Designing a minibinder for a YjfA family protein

The target is a YjfA family protein from Bacillales.

Target sequence: MSSIIVTFGLWNNQVYAESHSYDGKSPYYNGCANSAVTKDKKWIDSVSYVELKFSTTCKTAWAKVTITQPAIYNHEADARIVRETDGKAYTCDSPEGNGVVNKGQTSCYTPMVYDFDPRRAQAQGIHAIPNSDAYNKAVTIWY

Starting binder: MARREPEGVPYQLRESLRAYLDELDEARGRRLSPSERRALERAVRAKFKKKIFENPSDVVTLPDPKASFREFLRELARRRRRR

Folding the sequences together gives this model.
Amino acid sequence: MSSIIVTFGLWNNQVYAESHSYDGKSPYYNGCANSAVTKDKKWIDSVSYVELKFSTTCKTAWAKVTITQPAIYNHEADARIVRETDGKAYTCDSPEGNGVVNKGQTSCYTPMVYDFDPRRAQAQGIHAIPNSDAYNKAVTIWY
Amino acid sequence: MARREPEGVPYQLRESLRAYLDELDEARGRRLSPSERRALERAVRAKFKKKIFENPSDVVTLPDPKASFREFLRELARRRRRR
Repeated sequence: MSSIIVTFGLWNNQVYAESHSYDGKSPYYNGCANSAVTKDKKWIDSVSYVELKFSTTCKTAWAKVTITQPAIYNHEADARIVRETDGKAYTCDSPEGNGVVNKGQTSCYTPMVYDFDPRRAQAQGIHAIPNSDAYNKAVTIWY
Repeated sequence: MARREPEGVPYQLRESLRAYLDELDEARGRRLSPSERRALERAVRAKFKKKIFENPSDVVTLPDPKASFREFLRELARRRRRR
């Protein structure tokens, strides 16, 4: 009885349960993308949108941004996945993402975060505004 | 919508970054290697992207890199004169 109380205090101070071996892996690692579903989609502007992707088999989330025409600039769009509980985040340009949306491309994806309940994740997307120093941005629900 | 603009925010940031790197080369008295250049470009982009994504606004303007860059160069020149 008393030994459980002591070790319980140590376990409560160790929030390493937020880290997972799937964190930072490509969505294609271990077949996770095979069961991908879109949990939310938000238009960034009239020609681009961001999706919160979720693997039902791996219990992971990632972000994907899409533009409806091939990019005319390098670094034209990017996406970010962020986990609410610990702030862990990746972008398309993170290792194991497929890189930002460059000239001629239409989409990019981030690495995954583990997103099994009670965790939640949000996808974020940006798309460059032509002839401007600004970006349009949208964020999804937390799922 | 006309998406065939040859210039834009990503391109404009690239040109400002190139100018910054060229001024850094001059201040150092030698060119950065290709790998040093790429590493610095990644660091600058990552810093600006973090500010963009974490801004709550639906429209996010990049920081003015010339103002920040000129202050950085002034600091670098001061350090070199002390050595």

All structures and binding outcomes here are computational estimates, and none has been measured.

What happens when the starting binder takes V9P, in its first helix?

Result: The mutant is more likely to bind, by the model. Binder Val9 has no steady contact with the target, whereas Pro9 rests against target Ala128, Ser132, Asp133 and Tyr135. Proline restricts the backbone and often suits the start of a helix, so it may hold this segment where its ring can meet the target. This mutant becomes the parent, the design on which further edits are made and against which they are judged.

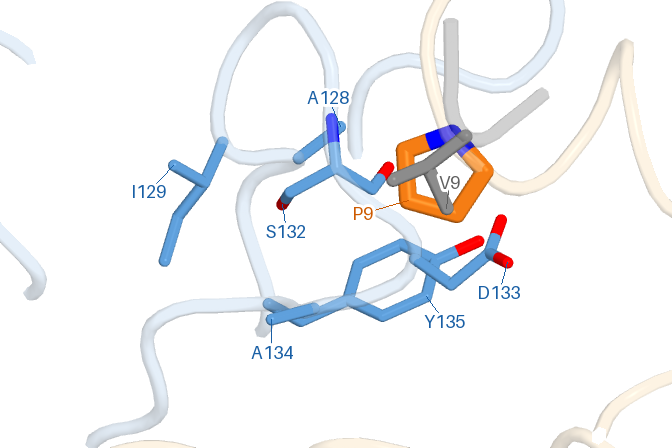
V9P beside target Ala128, Ser132, Asp133 and Tyr135, with the old binder overlaid on the new pose, the old side chain gray, the new one orange and target residues blue. Each close-up shows one of several predicted models, with close polar atoms joined by dashes; the description keeps to bonds found in a majority of the models.

How does the parent respond to E7D, P9L and P56D together?

Result: The combination is a predicted loss. In the parent, the binder's loop residues Glu7 and Pro56 only graze target Tyr73 and Lys137, respectively, while Pro9 is well packed. Losing the Pro9 ring is a plausible cause, but the mutant cannot be placed reliably on the target, and the three effects cannot be separated.

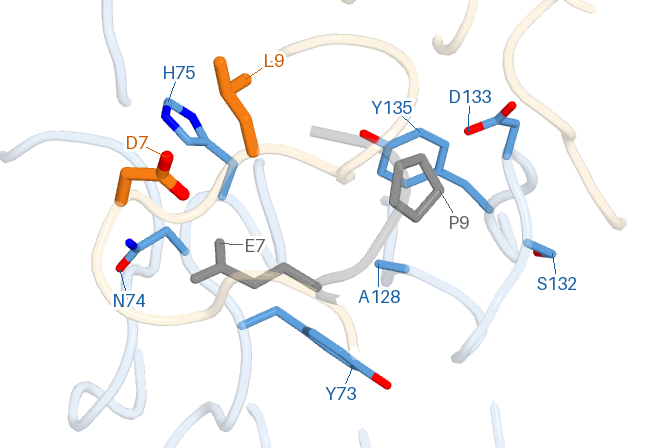
P9L and E7D overlaid on the parent's pose, near target Tyr73, Ser132, Asp133 and Tyr135.

What does R42L do in the binder's second helix?

Result: The edit is computed to be unfavorable. Binder Arg42 makes no consistent target contact in the parent, and the placement of Leu42 is uncertain. A charged side chain becomes a hydrophobic one, but the contacts do not explain the loss.

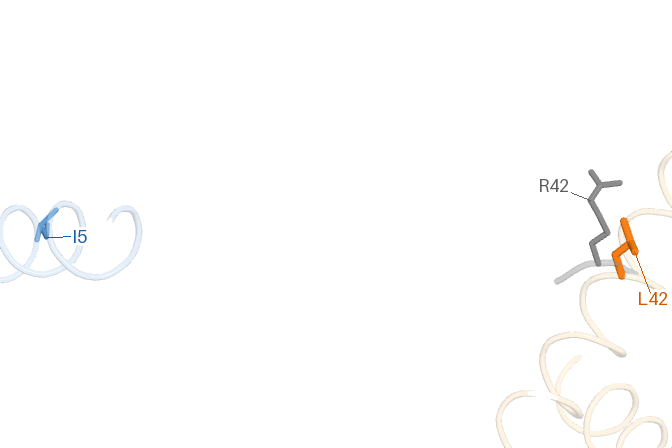
R42L, shown with target Ile5.

What about reversing the neighboring charge with E41K?

Result: By the model, this mutant is less likely to bind. Binder Glu41 has no steady partner on the target, and the mutant gives no dependable bound structure. Any effect through overall charge or helix stability is conjecture.

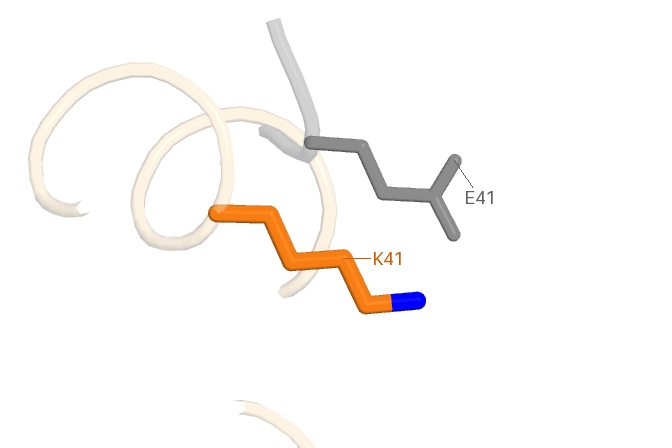
E41K, with no target residue near enough to be drawn.

How do E7N, A39D and A43M fare as a set?

Result: They are predicted to destabilize the complex. Binder Glu7 only brushes target Tyr73, and binder Ala39 and Ala43, in the second helix, make no lasting contact. Aspartate is a poorer helix former than alanine, which could matter, but with the mutant's pose unresolved no single edit can be blamed.

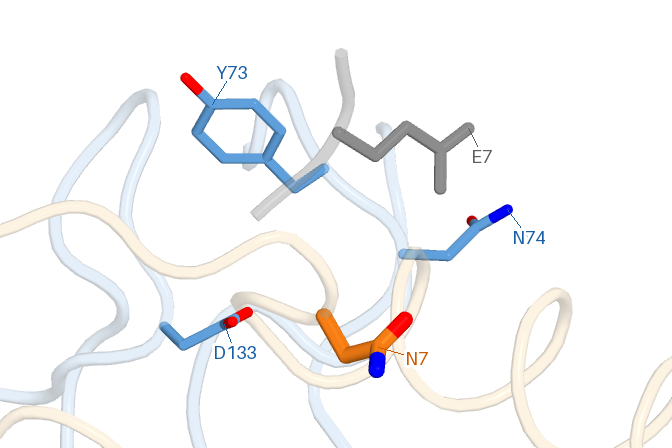
E7N overlaid on the parent's pose, beside target Tyr73, Asn74 and Asp133.

What follows from combining F53W, D58H and V60M?

Result: A large predicted loss follows. Binder Phe53, in the second helix, lies against target Asp78, Ala79, Arg80, Thr91, Gln124, Gly125 and Ile126, and also makes a backbone hydrogen bond to target Lys137. Binder Asp58, in a loop, and Val60, in a strand, pair their backbones with target Lys137 and Tyr135, respectively. Larger side chains might crowd the phenylalanine site or disturb that pairing, though the new contacts are unknown and no edit is tested alone.

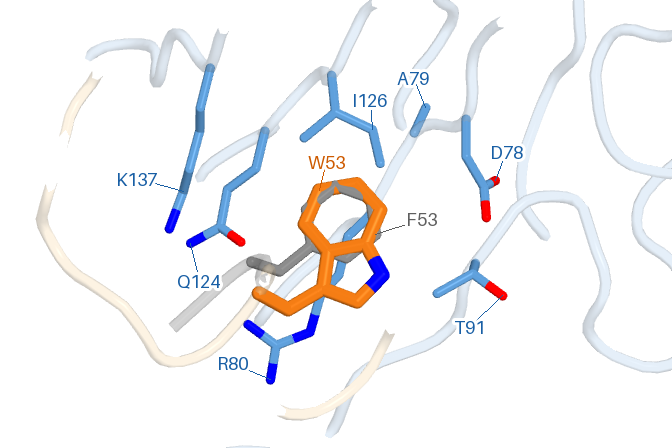
F53W among target Asp78, Ala79, Arg80, Thr91, Gln124 and Ile126.

What is the effect of F53S by itself?

Result: The mutant is far less likely to bind, by the model. The ring of binder Phe53 covers a patch of target strands where small Ala79 and Gly125 lie among longer side chains. Ser53 cannot be positioned with confidence, but so short and polar a residue would probably leave most of that surface uncovered.

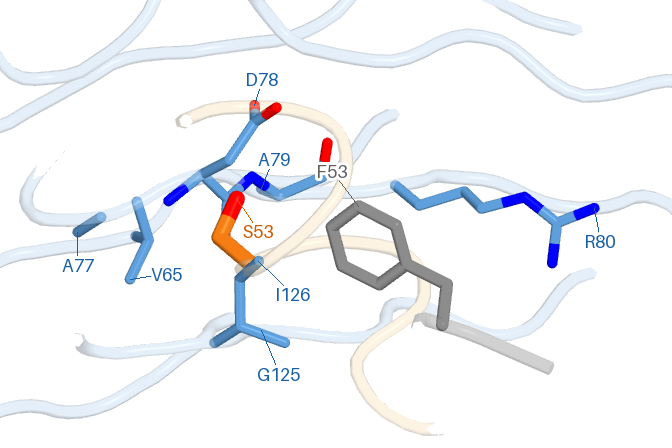
F53S overlaid on the parent's pose, with target Asp78, Ala79, Arg80, Gly125 and Ile126.

How does a mutant carrying E7D, G8A and F53L compare with the parent?

Result: It is computed to be strongly unfavorable. In the parent, binder Glu7 and Gly8 lightly touch target Tyr73, and Gly8 also skims target Ser132. Binder Phe53 has much more packing to lose, making F53L the natural suspect. The mutant has no trustworthy pose, however, and this outcome does not tell us what each edit does alone.

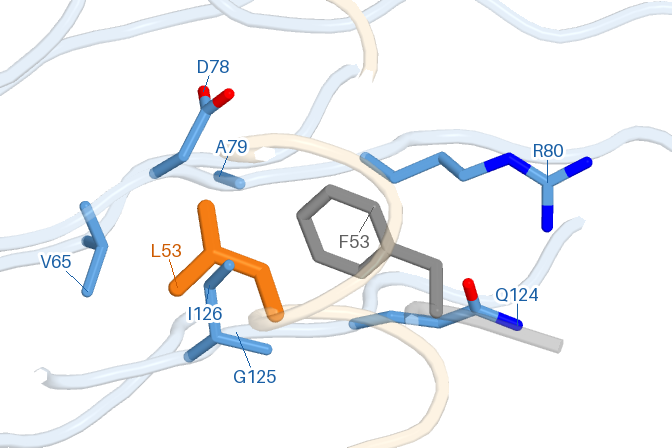
F53L overlaid on the parent's pose, near target Ala79, Arg80, Gln124, Gly125 and Ile126.

What if E7D is joined by I52L and T61K?

Result: This set is predicted to destabilize the complex. Binder Ile52, in the second helix, sits against target Ile126 and Tyr135. Binder Thr61, in the strand, has only marginal contact with target Asp133 and Ala134, as binder Glu7 does with target Tyr73. Leucine's different branching may fit less well, but no reliable structure confirms this, and the other edits could contribute.

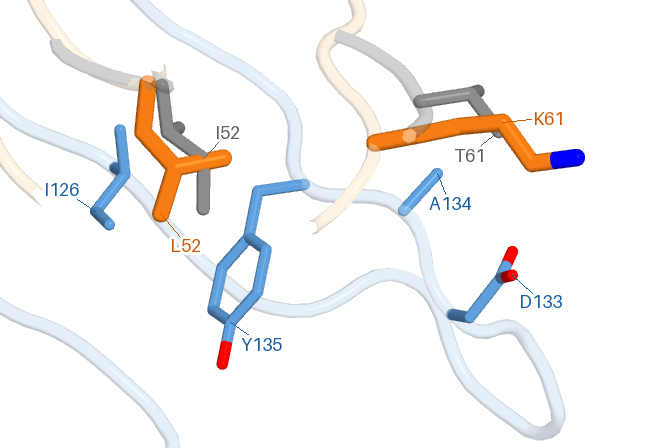
I52L and T61K with target Ile126, Asp133, Ala134 and Tyr135.

How does the single edit P9Q fare?

Result: It is a predicted loss. The binder gives up the ring that meets target Ala128, Ser132, Asp133 and Tyr135, and where Gln9 would lie is unclear. Proline now outperforms both valine and glutamine in direct comparisons, and the mutant containing leucine also falls behind. This suggests that compact shape and backbone restraint matter more here than hydrophobicity alone.

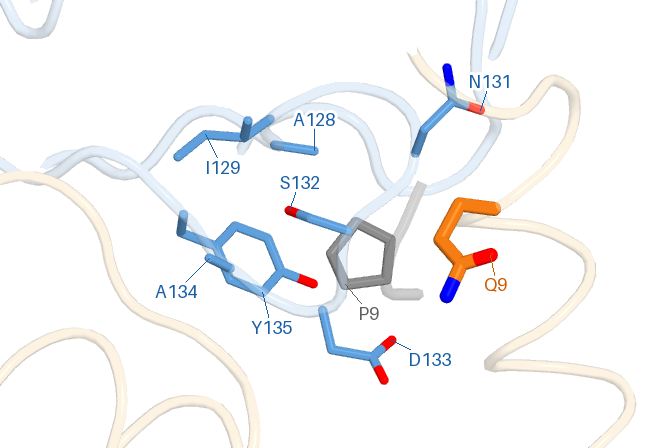
P9Q overlaid on the parent's pose, beside target Ala128, Ser132, Asp133 and Tyr135.

What does F53L do without accompanying edits?

Result: It is predicted to destabilize the complex severely. Although the mutant's contacts are uncertain, leucine probably cannot reproduce the broad, flat face that binder Phe53 presents to target Ala79, Gly125 and their neighbors. F53L is thus enough to account for the earlier large loss with E7D and G8A, whose own effects remain open.

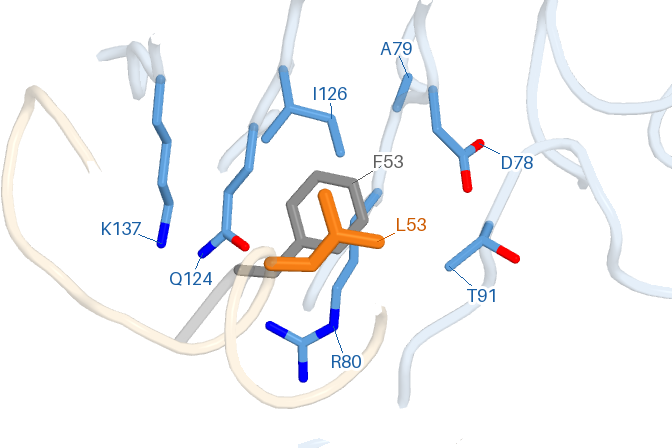
F53L among target Asp78, Ala79, Arg80, Thr91, Gln124 and Ile126.

What comes of making P6D, P10L and N55Q at once?

Result: The combination is computed to be favorable. In the binder's opening loop, Pro6 grazes target Tyr73 and Asn131, whereas Asp6 grazes target Asn74. Binder Leu10, in the first helix, keeps proline's packing against target His75 and Tyr135, and binder Gln55, in a loop, keeps the backbone hydrogen bond to target Lys137.

The pose also shifts. Binder Arg42 now meets target Pro95, binder Lys49 meets target Thr91, and binder Val60 leans on target Tyr135, while binder Ile52 leaves target Ile126 and Tyr135. Removing two prolines may let the binder settle differently, but the credit belongs to the set. This mutant becomes the parent, with Pro9 retained.

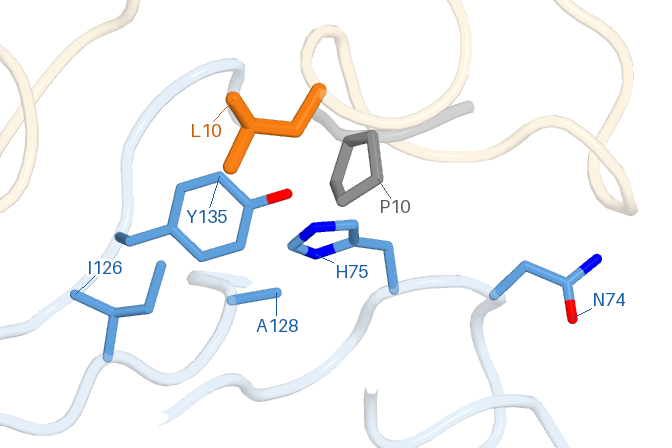
P10L near target Asn74, His75, Ile126, Ala128 and Tyr135.

How does this parent respond to E5Q, K50D and F53I?

Result: The model makes binding far less likely. In the parent, binder Glu5 only skims target Asn74 and Lys103, while binder Lys50 and Phe53 both lie against target Arg80. Aspartate might seem a good partner for arginine, but it is shorter than lysine and less suited to a helix. With no dependable pose the cause is unsettled, although losing the phenyl ring fits the other results at binder position 53.

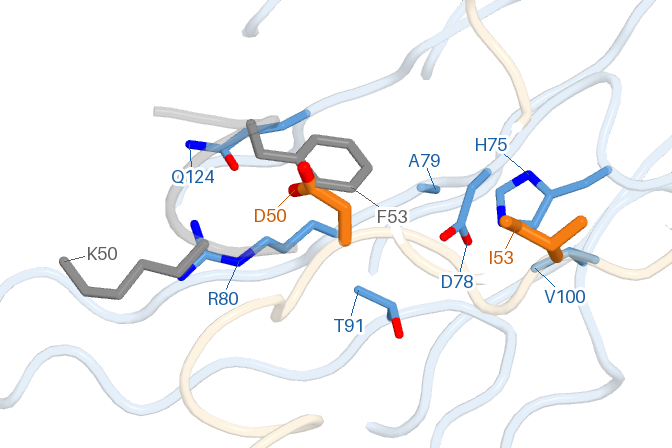
F53I and K50D overlaid on the parent's pose, with target Asp78, Ala79, Arg80 and Gln124.

What happens with G8A alone, in the loop before the binder's first helix?

Result: The edit brings a large predicted gain. Binder Gly8 has only a glancing contact with target Tyr135, whereas Ala8 forms a backbone-to-backbone hydrogen bond with target Asn74. Binder Asp6 also gains a salt bridge to target Lys103, and binder Tyr11 settles against target His75.

Glycine has the same backbone bonding groups, so alanine probably helps by limiting the loop's flexibility and favoring a shape that fits. Its earlier appearance was on another parent and alongside F53L, which may have masked a benefit. Ala8 is carried forward in the new parent.

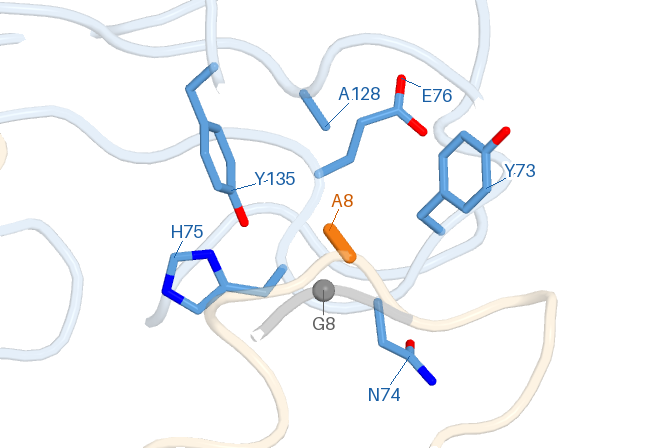
G8A beside target Tyr73, Asn74, His75 and Tyr135.

What does the charge reversal E5K do in the same loop?

Result: It is computed to be unfavorable. Binder Glu5 and Lys5 both just brush target Tyr73, but the mutant loses a salt bridge between binder Arg3 and target Asp133. The cost therefore seems indirect, perhaps because the added positive charge repositions the nearby arginine.

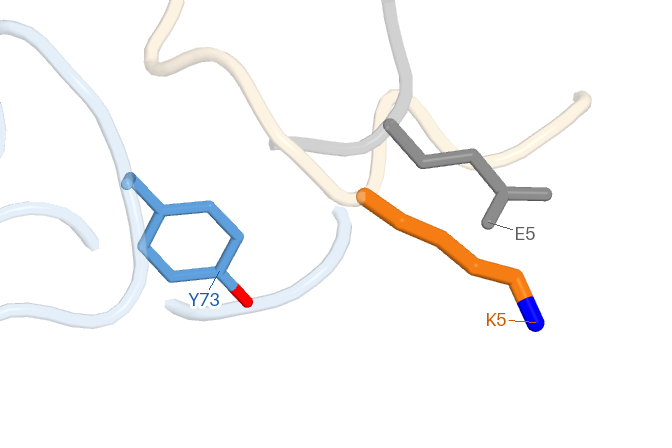
E5K, shown with target Tyr73.

How does V60A, in the binder's strand, affect the complex?

Result: It is predicted to destabilize the complex greatly. Binder Ala60 keeps the backbone pairing with target Tyr135 but loses valine's packing against target Tyr135 and Lys137. The salt bridges from binder Arg3 and Asp6 disappear, as does the contact of binder Leu10 with target His75. Binder Ile52 regains target Ile126 and Tyr135, and binder Leu62 pairs its backbone with target Asp133, but these gains evidently do not compensate. Valine's branched side chain appears to help seat the whole binder.

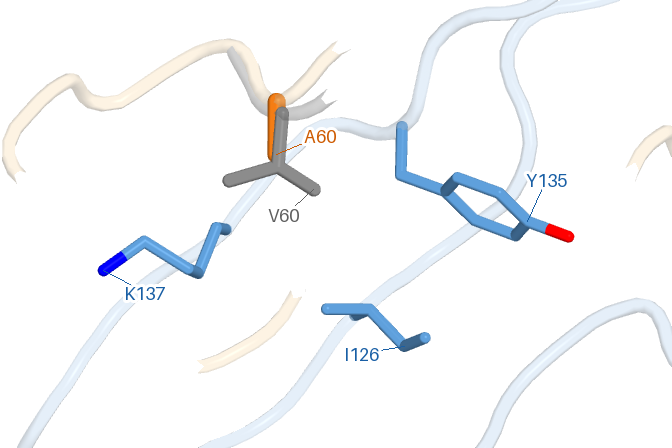
V60A with target Ile126, Tyr135 and Lys137.

The best design overall carries P6D, G8A, V9P, P10L and N55Q, and by the model it is far more likely to bind than the starting binder.

Final binder: MARREDEAPLYQLRESLRAYLDELDEARGRRLSPSERRALERAVRAKFKKKIFEQPSDVVTLPDPKASFREFLRELARRRRRR

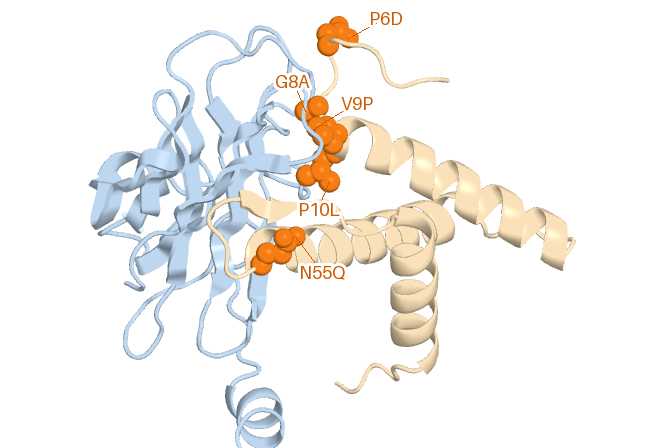
The whole final complex, with the target pale blue, the binder pale orange and side chains that differ from the start as orange spheres.

For this target, the predictions favor a binder that lays Phe53 across the target strands around Ala79 and Gly125. They also favor backbone pairing from binder Asp58 and Val60 to target Lys137 and Tyr135, with valine's bulk supplying packing that alanine cannot. Near the start of the binder's first helix, they favor compact residues that restrain the backbone: Ala8 bonded to target Asn74, and Pro9 against target Asp133 and Tyr135. Binder Leu10 and Tyr11 add larger side chains against target His75.

Complementary charges complete the modelled interface. Binder Arg3 pairs with target Asp133, binder Asp6 with target Lys103, binder Lys49 with target Asp78 and Asp93, and binder Glu54 with target Arg80, though none of these pairs is tested alone.

The predictions argue most strongly against replacing binder Phe53 or shrinking binder Val60. They also disfavor giving up Pro9, reversing the charge of Glu5 or Glu41, and exchanging Arg42 for leucine, so even a binder residue with little target contact should not be assumed free to change.